Editing a minibinder against a bacterial DUF1640 domain-containing protein

Target sequence: MVMMKPSKNRPFMSNDSRIAVLETVIHQVNNSLLDIRQDIKQQSSKIDALEKKLDSKADNSTVEALSKKIDTKVDALDKKIDALEVKMDNRFDVFHKQAWSNFLWIMGMMVGLAGLIAHTQHWI

Starting binder: SERERLKKALREIRKEEKKILREVDKQEDKLERKYASIENGEGNEDNPEQLRQALEFLIVIVEKNKSIREKIKIIQIAIDEL

The two are predicted to dock like this:
């Protein structure tokens, strides 16, 4: 593998280097999407098991307070996701100015995403 | 009844899972076309922007998946306490 040498009189990255980064990131995103699909399959199996367990349970008035707490926590999580979507739509416009800034941002996102995915991927 | 409330919550989570899978399917199709374009030597100037959008999408989907995991944990605890 030949190491790329920077040139001070060109755009910060050559076209070949940009293509290699694009291919690497596309592969990593595809792999992450496959992992998420597998997680959702496992979650769906958990939901099936919980439904069966729930069918065998009798109603219990002491559970009413817990059900309200669940609704509150679920709503808070949904609002957090909605806020994240808005932030992503609004903030990314800033990175259009330079290709180097875009590649630095992409590399930072990949590092942060790797940490997030490792945390969520399988630990009980 | 609390059992019916919990069943409703599980159905809503299934709806969220199906929505995420549809979004993932769309993104996988988009990335497949993009990868084919790059292999054919069809570079274009908005490739960094398209990649930014793909990473932005992945961040949102990872957080949505994490949210679903947390919802399932909460419901599991409630069912175990019945």
């Amino acid at each position: 593998m030949v190491m790329m040498k920077p040139s001070k009189n060109r755009p910060f990255m050559s076209n070949d280097s940009r293509i290699a980064v694009l291919e690497t990131v596309i592969h990593q995103v595809n792999n992450s999407l496959l992992d998420i699909r597998q997680d959702i399959k496992q979650q769906s199996s958990k939901i099936d098991a919980l439904e069966k367990k729930l069918d065998s349970k009798a109603d219990n008035s002491t559970v009413e307070a817990l059900s309200k707490k669940i609704d509150t926590k679920v709503d808070a999580l949904d609002k957090k996701i909605d806020a994240l979507e808005v932030k992503m739509d609004n903030r990314f416009d800033v990175f259009h100015k330079q290709a180097w800034s875009n590649f630095l941002w992409i590399m930072g996102m990949m590092v942060g995403l790797a940490g997030l995915i490792a945390h969520t991927q399988h630990w009980i | 009844s609390e059992r019916e409330r919990l069943k409703k919550a599980l159905r809503e989570i299934r709806k969220e899972e199906k929505k995420i899978l549809r979004e993932v399917d769309k993104q996988e199709d988009k990335l497949e076309r993009k990868y084919a374009s790059i292999e054919n030597g069809e570079g274009n100037e908005d490739n960094p922007e398209q990649l930014r959008q793909a990473l932005e999408f992945l961040i949102v989907i990872v957080e949505k998946n994490k949210s679903i995991r947390e919802k399932i944990k909460i419901i599991q605890i409630a069912i175990d306490e019945l």

All structures and binding outcomes here are computed predictions, not measurements.

1. E56L+E70G+E81K is predicted to be neutral relative to the template, the best design so far, which for now is the starting binder. In the binder's second helix, Leu56 keeps glutamate's contact with target Met88 and adds Trp105 and Met109, a greasy patch suited to leucine. Gly70 gives up target Leu77, while Lys81 still meets Leu66. Gain and loss may cancel, and the edits are dropped.

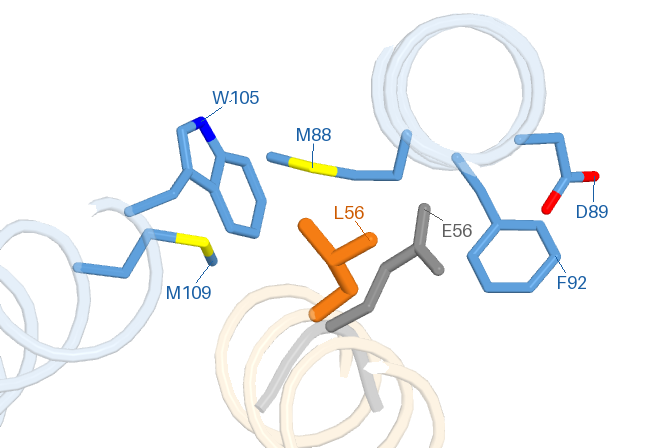
E56L near target Met88, Trp105 and Met109, with the old side chain gray, the new one orange and target residues blue. Dashes in these pictures mark polar contacts in a single prediction; the text goes by what most predictions agree on, which may be fewer bonds.

2. With E28Q+R52M, predicted binding is unchanged. In the first helix, Gln28 stays against target Leu33 and trades a salt bridge to Arg37 for hydrogen bonds to Arg37 and Asn30. Met52 keeps target Phe95 but exchanges Trp105 for Phe92. Both look like even trades, and the template stays.

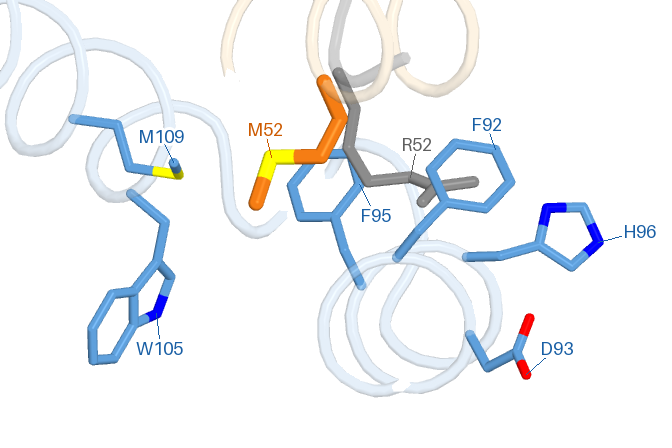
R52M with target Phe92, Phe95 and Trp105.

3. R3W+L51Y+K66N scores below the template and is discarded. Trp3 lies against target Leu54, Lys57, Asp59 and Val63, without the hydrogen bonds that position 3 made to Lys57 and Asp59. Tyr51 keeps target Leu22 but swaps Val25 and Ile106 for Ile26, and Asn66 hydrogen bonds to Thr120, which lysine simply rested against. The lost hydrogen bonds or a hydroxyl among nonpolar residues could be the cost.

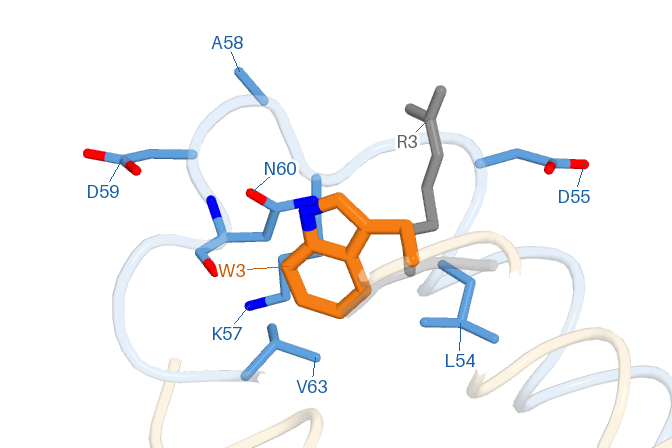
R3W with target Leu54, Lys57, Asp59 and Val63.

4. L6F+R14Q+D80E leaves predicted binding about where it was. Phe6 extends beyond target Leu54 to Val63, Leu66, Ser67 and Ile70, a largely hydrophobic pocket. However, Gln14 replaces salt bridges to target Asp48 and Glu51 with a hydrogen bond to Asp48, and Glu80 loses the pairing with Lys53. Extra burial may offset the lost charge pairs, and nothing is kept.

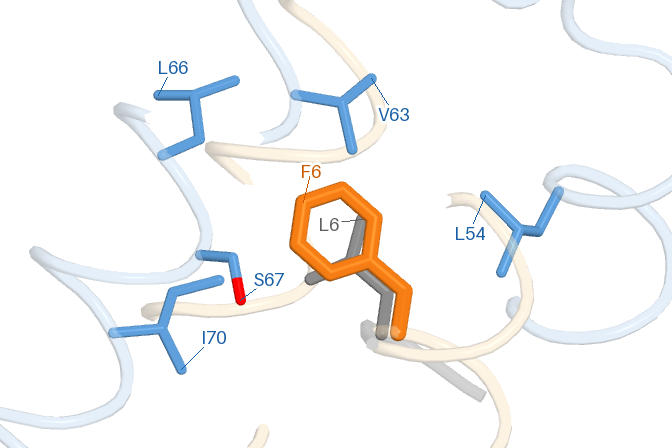
L6F with target Leu54, Val63, Leu66, Ser67 and Ile70.

5. E28Q+Y35L+I38L is predicted to stabilize the complex and becomes the template. Gln28 again hydrogen bonds to target Arg37. Near the end of the first helix, Leu35 covers the same target residues as tyrosine did (Glu23, Ile26 and His27), while Leu38 adds Ile19 to Leu22 and Glu23. Elsewhere, binder Arg5 pairs with target Asp71 and binder Gln76 hydrogen bonds to Lys46. Leucine's reach toward Ile19 is a plausible contributor, though no edit is isolated.

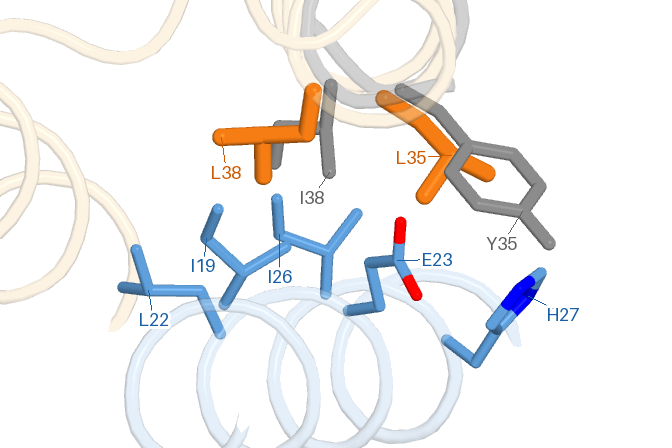
I38L+Y35L with target Ile19, Leu22, Glu23, Ile26 and His27.

6. E16F+L31F is predicted to be strongly deleterious, and the template stays. The model cannot place this binder reliably, so only the old contacts offer clues. Binder Glu16 sits near the like-charged target Asp78, so removing that charge seems harmless in itself. Binder Leu31 nestles among target Ile26, Val29 and Asn30, where a rigid ring may not fit, but either phenylalanine could be responsible.

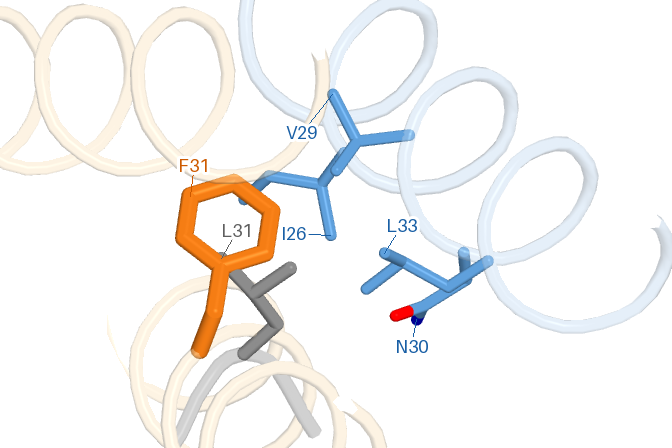
L31F laid onto the template's pose, with target Ile26, Val29 and Asn30.

7. For S1I+I59D+I79Q, predicted binding is sharply reduced, so it is set aside. Ile1 loses serine's marginal contact with target Asp59. Binder Asp59 abandons target Met88 and Leu113, which isoleucine touched. Gln79 hydrogen bonds to target Leu50 and Lys57 instead of lying against Leu50, Lys53 and Leu54. Putting polar groups at these hydrophobic sites on the second helix is the likely problem, and binder Leu51 and Leu55 also lose some nonpolar contacts.

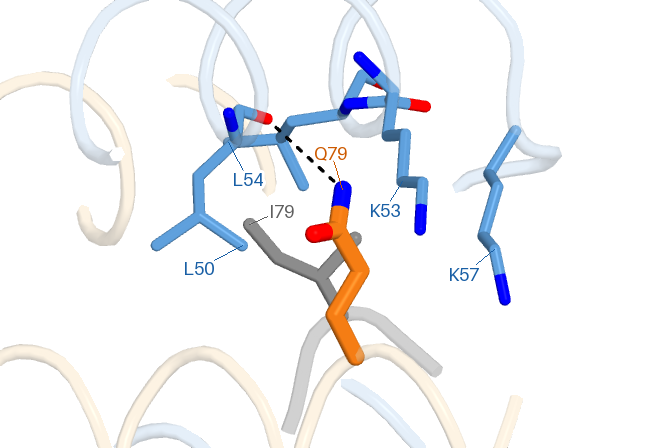
I79Q with target Leu50, Lys53, Leu54 and Lys57.

8. E17Y+V60R scores far below the template, yields no trustworthy docked arrangement and is dropped. In the template, binder Glu17 lies against target Ile40 and Ser44, and binder Val60 against Leu84 and Glu85. Arginine might seem a good partner for Glu85, but it is much longer than valine and brings charge beside Leu84. Crowding by either new side chain could explain the result.

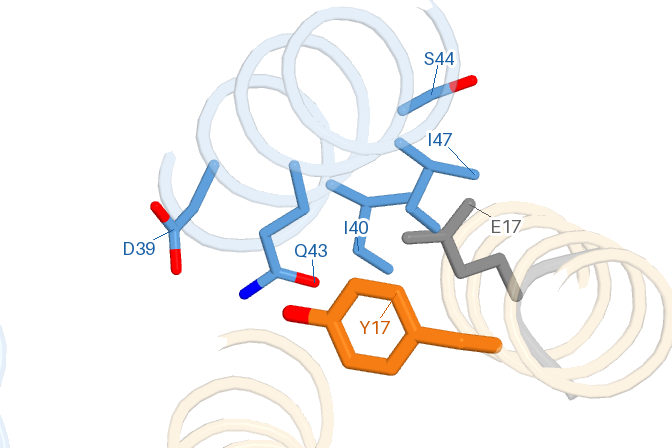
E17Y laid onto the template's pose, with target Ile40, Gln43 and Ser44.

9. V24T+L55A is predicted to diminish binding severely and is not kept. Its placement is too uncertain to read new contacts. Binder Val24 touches target Leu33, and threonine would bring a hydroxyl to that nonpolar spot. Binder Leu55 fills a space among target Val25, Val29, Ile106, Met109 and Met110, which alanine would probably leave hollow. Both edits remove hydrophobic surface, so the cost cannot be assigned to one.

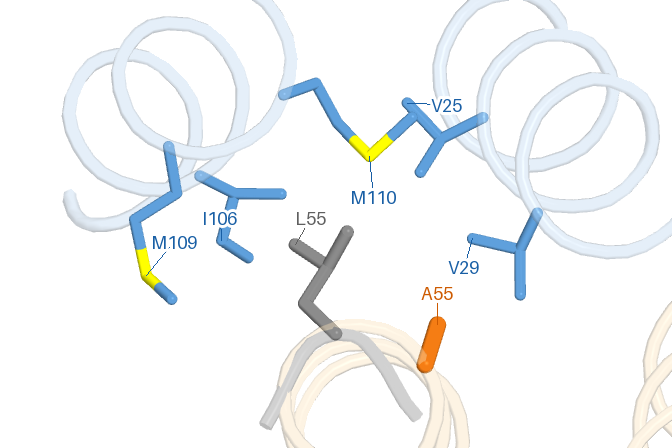
L55A laid onto the template's pose, with target Val25, Val29, Ile106, Met109 and Met110.

10. E2H+L58F is predicted to destabilize the complex greatly, with no dependable binding arrangement, so the template stands. Binder Glu2 touches target Val63 and the like-charged Glu64, and hydrogen bonds to Ser67. Binder Leu58 is enclosed by target Val29, Ser32, Leu33 and Leu113. A ring too bulky for that enclosure seems likelier than trouble at the chain's tip, though this is an inference.

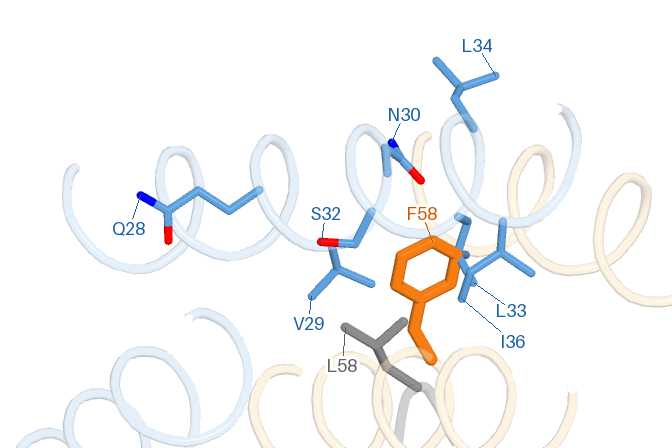
L58F laid onto the template's pose, with target Val29, Ser32 and Leu33.

11. With E17Q+G43L, predicted binding is improved, and both edits join the template. Gln17 keeps target Ile40 and exchanges the Ser44 contact for a hydrogen bond to Gln43. In the loop between the binder's helices, Gly43 had no lasting target contact, whereas Leu43 reaches target Asn15, Arg18, Ile19 and Trp100. Covering this extra surface, especially the isoleucine and tryptophan, probably helps, but so may the new hydrogen bond.

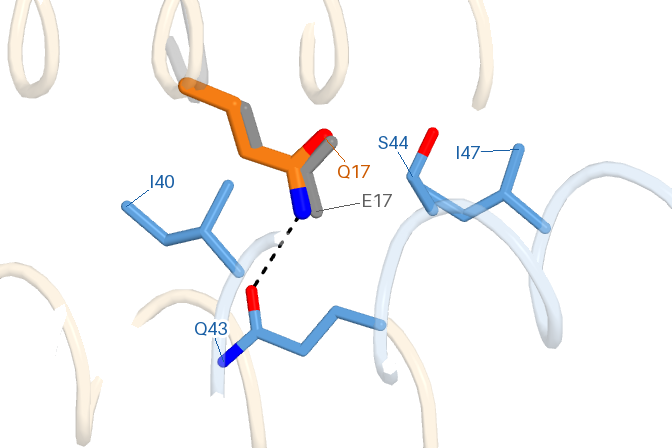
E17Q with target Ile40, Gln43 and Ser44.

12. L35Y+I59V+R69Y is predicted to be neutral and is not carried forward. The restored Tyr35 touches target Glu23 and Ile26 but not His27, and Val59 keeps Met88. Tyr69 loses arginine's salt bridge to target Asp39 and only grazes Gln43 and Trp123. This suggests that leucine at 35 was not essential to candidate 5's gain, and that position 59 accepts a smaller side chain if it stays nonpolar.

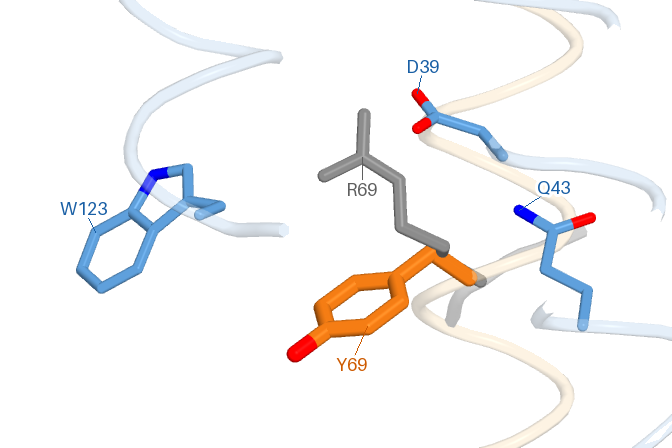
R69Y with target Asp39, Gln43 and Trp123.

13. R14K+V24K is predicted to be deleterious and is dropped. Lys14 keeps target Ile47 and the salt bridge to Asp48 but loses Glu51. Lys24 touches target Leu33 and Arg37 as valine did, now placing a positive charge beside that arginine, and binder Gln28 loses its hydrogen bond to Arg37. Since candidate 4 tolerates losing the salt bridges at 14, repulsion at 24 is the stronger suspect.

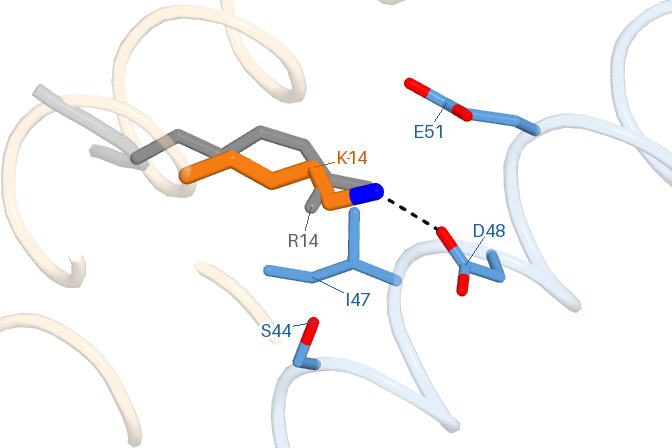
R14K with target Ile47, Asp48 and Glu51.

14. L6I+N47L+L55Y scores level with the template, which stays. Ile6 still meets target Leu54, and Leu47 still meets Leu22. Tyr55 moves from target Val25 to Met109, Gly112 and Leu113. Alongside candidate 9, this suggests that position 55 can take a large side chain that finds nonpolar partners, whereas a very small one may be costly.

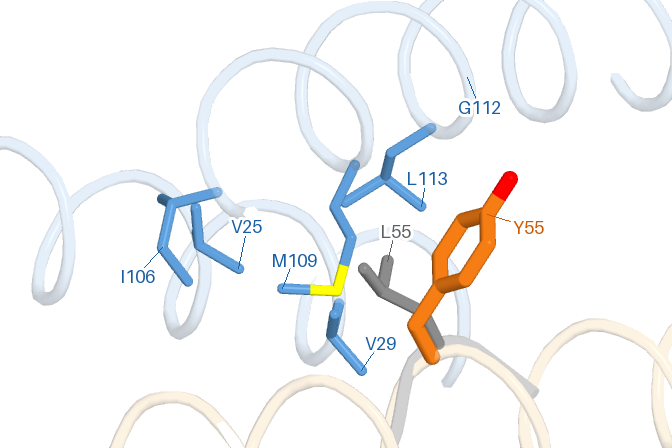
L55Y with target Val25, Met109, Gly112 and Leu113.

15. K7R+L51F makes no clear difference to predicted binding and is not adopted. Arg7 preserves the salt bridge to target Asp55 but leaves Leu54. Phe51 keeps target Leu22 and trades Val25 and Ile106 for Ile26, just as Tyr51 did in candidate 3. That earlier drop therefore seems to involve tyrosine's hydroxyl or the accompanying edits, rather than the ring itself.

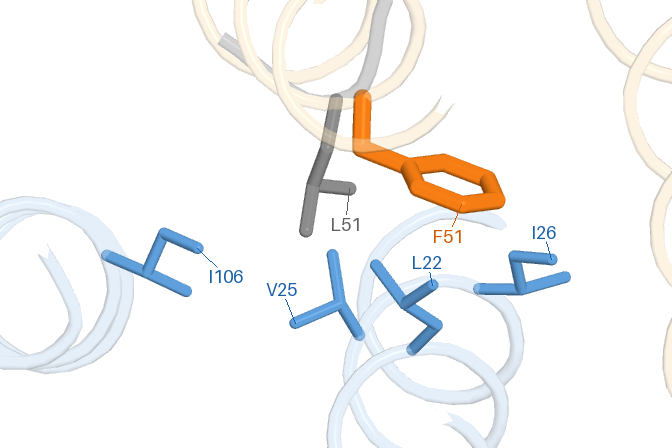
L51F with target Leu22, Val25, Ile26 and Ile106.

16. For R69L+K71R+I77V, predicted binding is unchanged, and so is the template. Leu69 keeps target Gln43 without the salt bridge to Asp39. Arg71 loses lysine's contacts with target Val74 and Asp78, and Val77 loses a faint touch on Leu66. The binder also shifts, taking its Glu2 away from target Val63 and Glu64. The contacts don't explain why these losses cost so little.

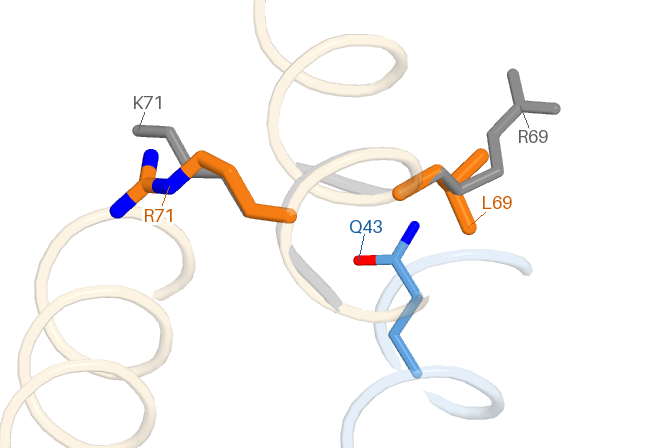
R69L+K71R with target Gln43, the old binder laid onto the new pose.

17. K7R+Q53E+I77E is predicted to be neutral, so the template is retained. Arg7 holds both target Leu54 and the salt bridge to Asp55. Glu53 settles against target Phe92, which glutamine only brushed, and Glu77 loses isoleucine's slight contact with Leu66. Positions 53 and 77 appear peripheral enough to tolerate a charge.

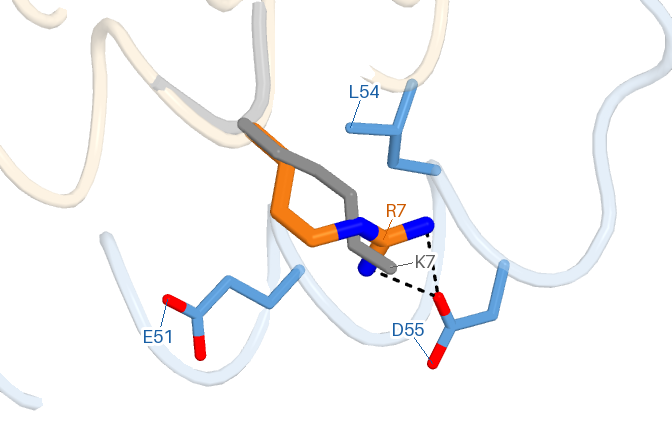
K7R with target Glu51, Leu54 and Asp55.

The best design overall is candidate 11, which carries E17Q+E28Q+Y35L+I38L+G43L. It scores above the starting binder, and its interface is predicted with confidence.

Final binder: SERERLKKALREIRKEQKKILREVDKQQDKLERKLASLENGELNEDNPEQLRQALEFLIVIVEKNKSIREKIKIIQIAIDEL

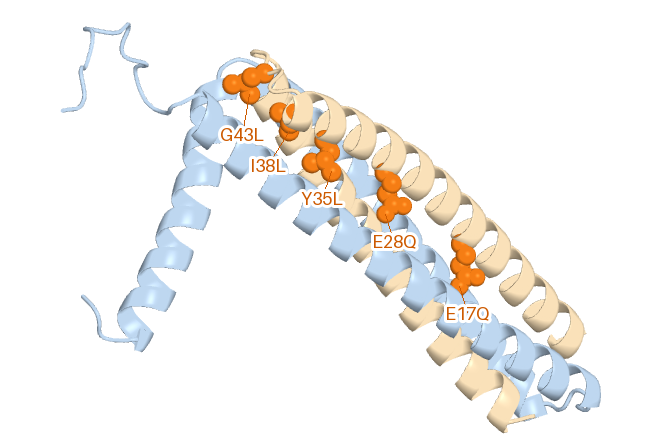
The final complex, with the target pale blue, the binder pale orange and side chains that differ from the start as orange spheres.

The predictions favor a long, mostly aliphatic binding face along the target's helices. Binder Val24, Leu31 and Leu58 cover the stretch from target Ile26 to Leu33, with Leu55 beside Val25. Binder positions 59 and 60 meet target Met88 and Glu85, and Ile79 covers Leu50 and Leu54. These sites appear to want nonpolar side chains of fitting size, with room for a ring at 6, 51 and 55. Leucines at binder 38 and 43 extend coverage to target Ile19 and Trp100, and both arrive in improved candidates.

Among the polar contacts, the predictions favor keeping binder Gln17 and Gln28, which hydrogen bond to target Gln43 and Arg37, and either lysine or arginine at 7 for target Asp55. The salt bridges from binder 14, 69, 71 and 80 look more negotiable.

The modelled results argue against rings at binder 17, 31 and 58, alanine at 55, polar or charged residues at 24, 59, 60 and 79, and a positive charge beside target Arg37. Every candidate combines edits, so these preferences remain inferences.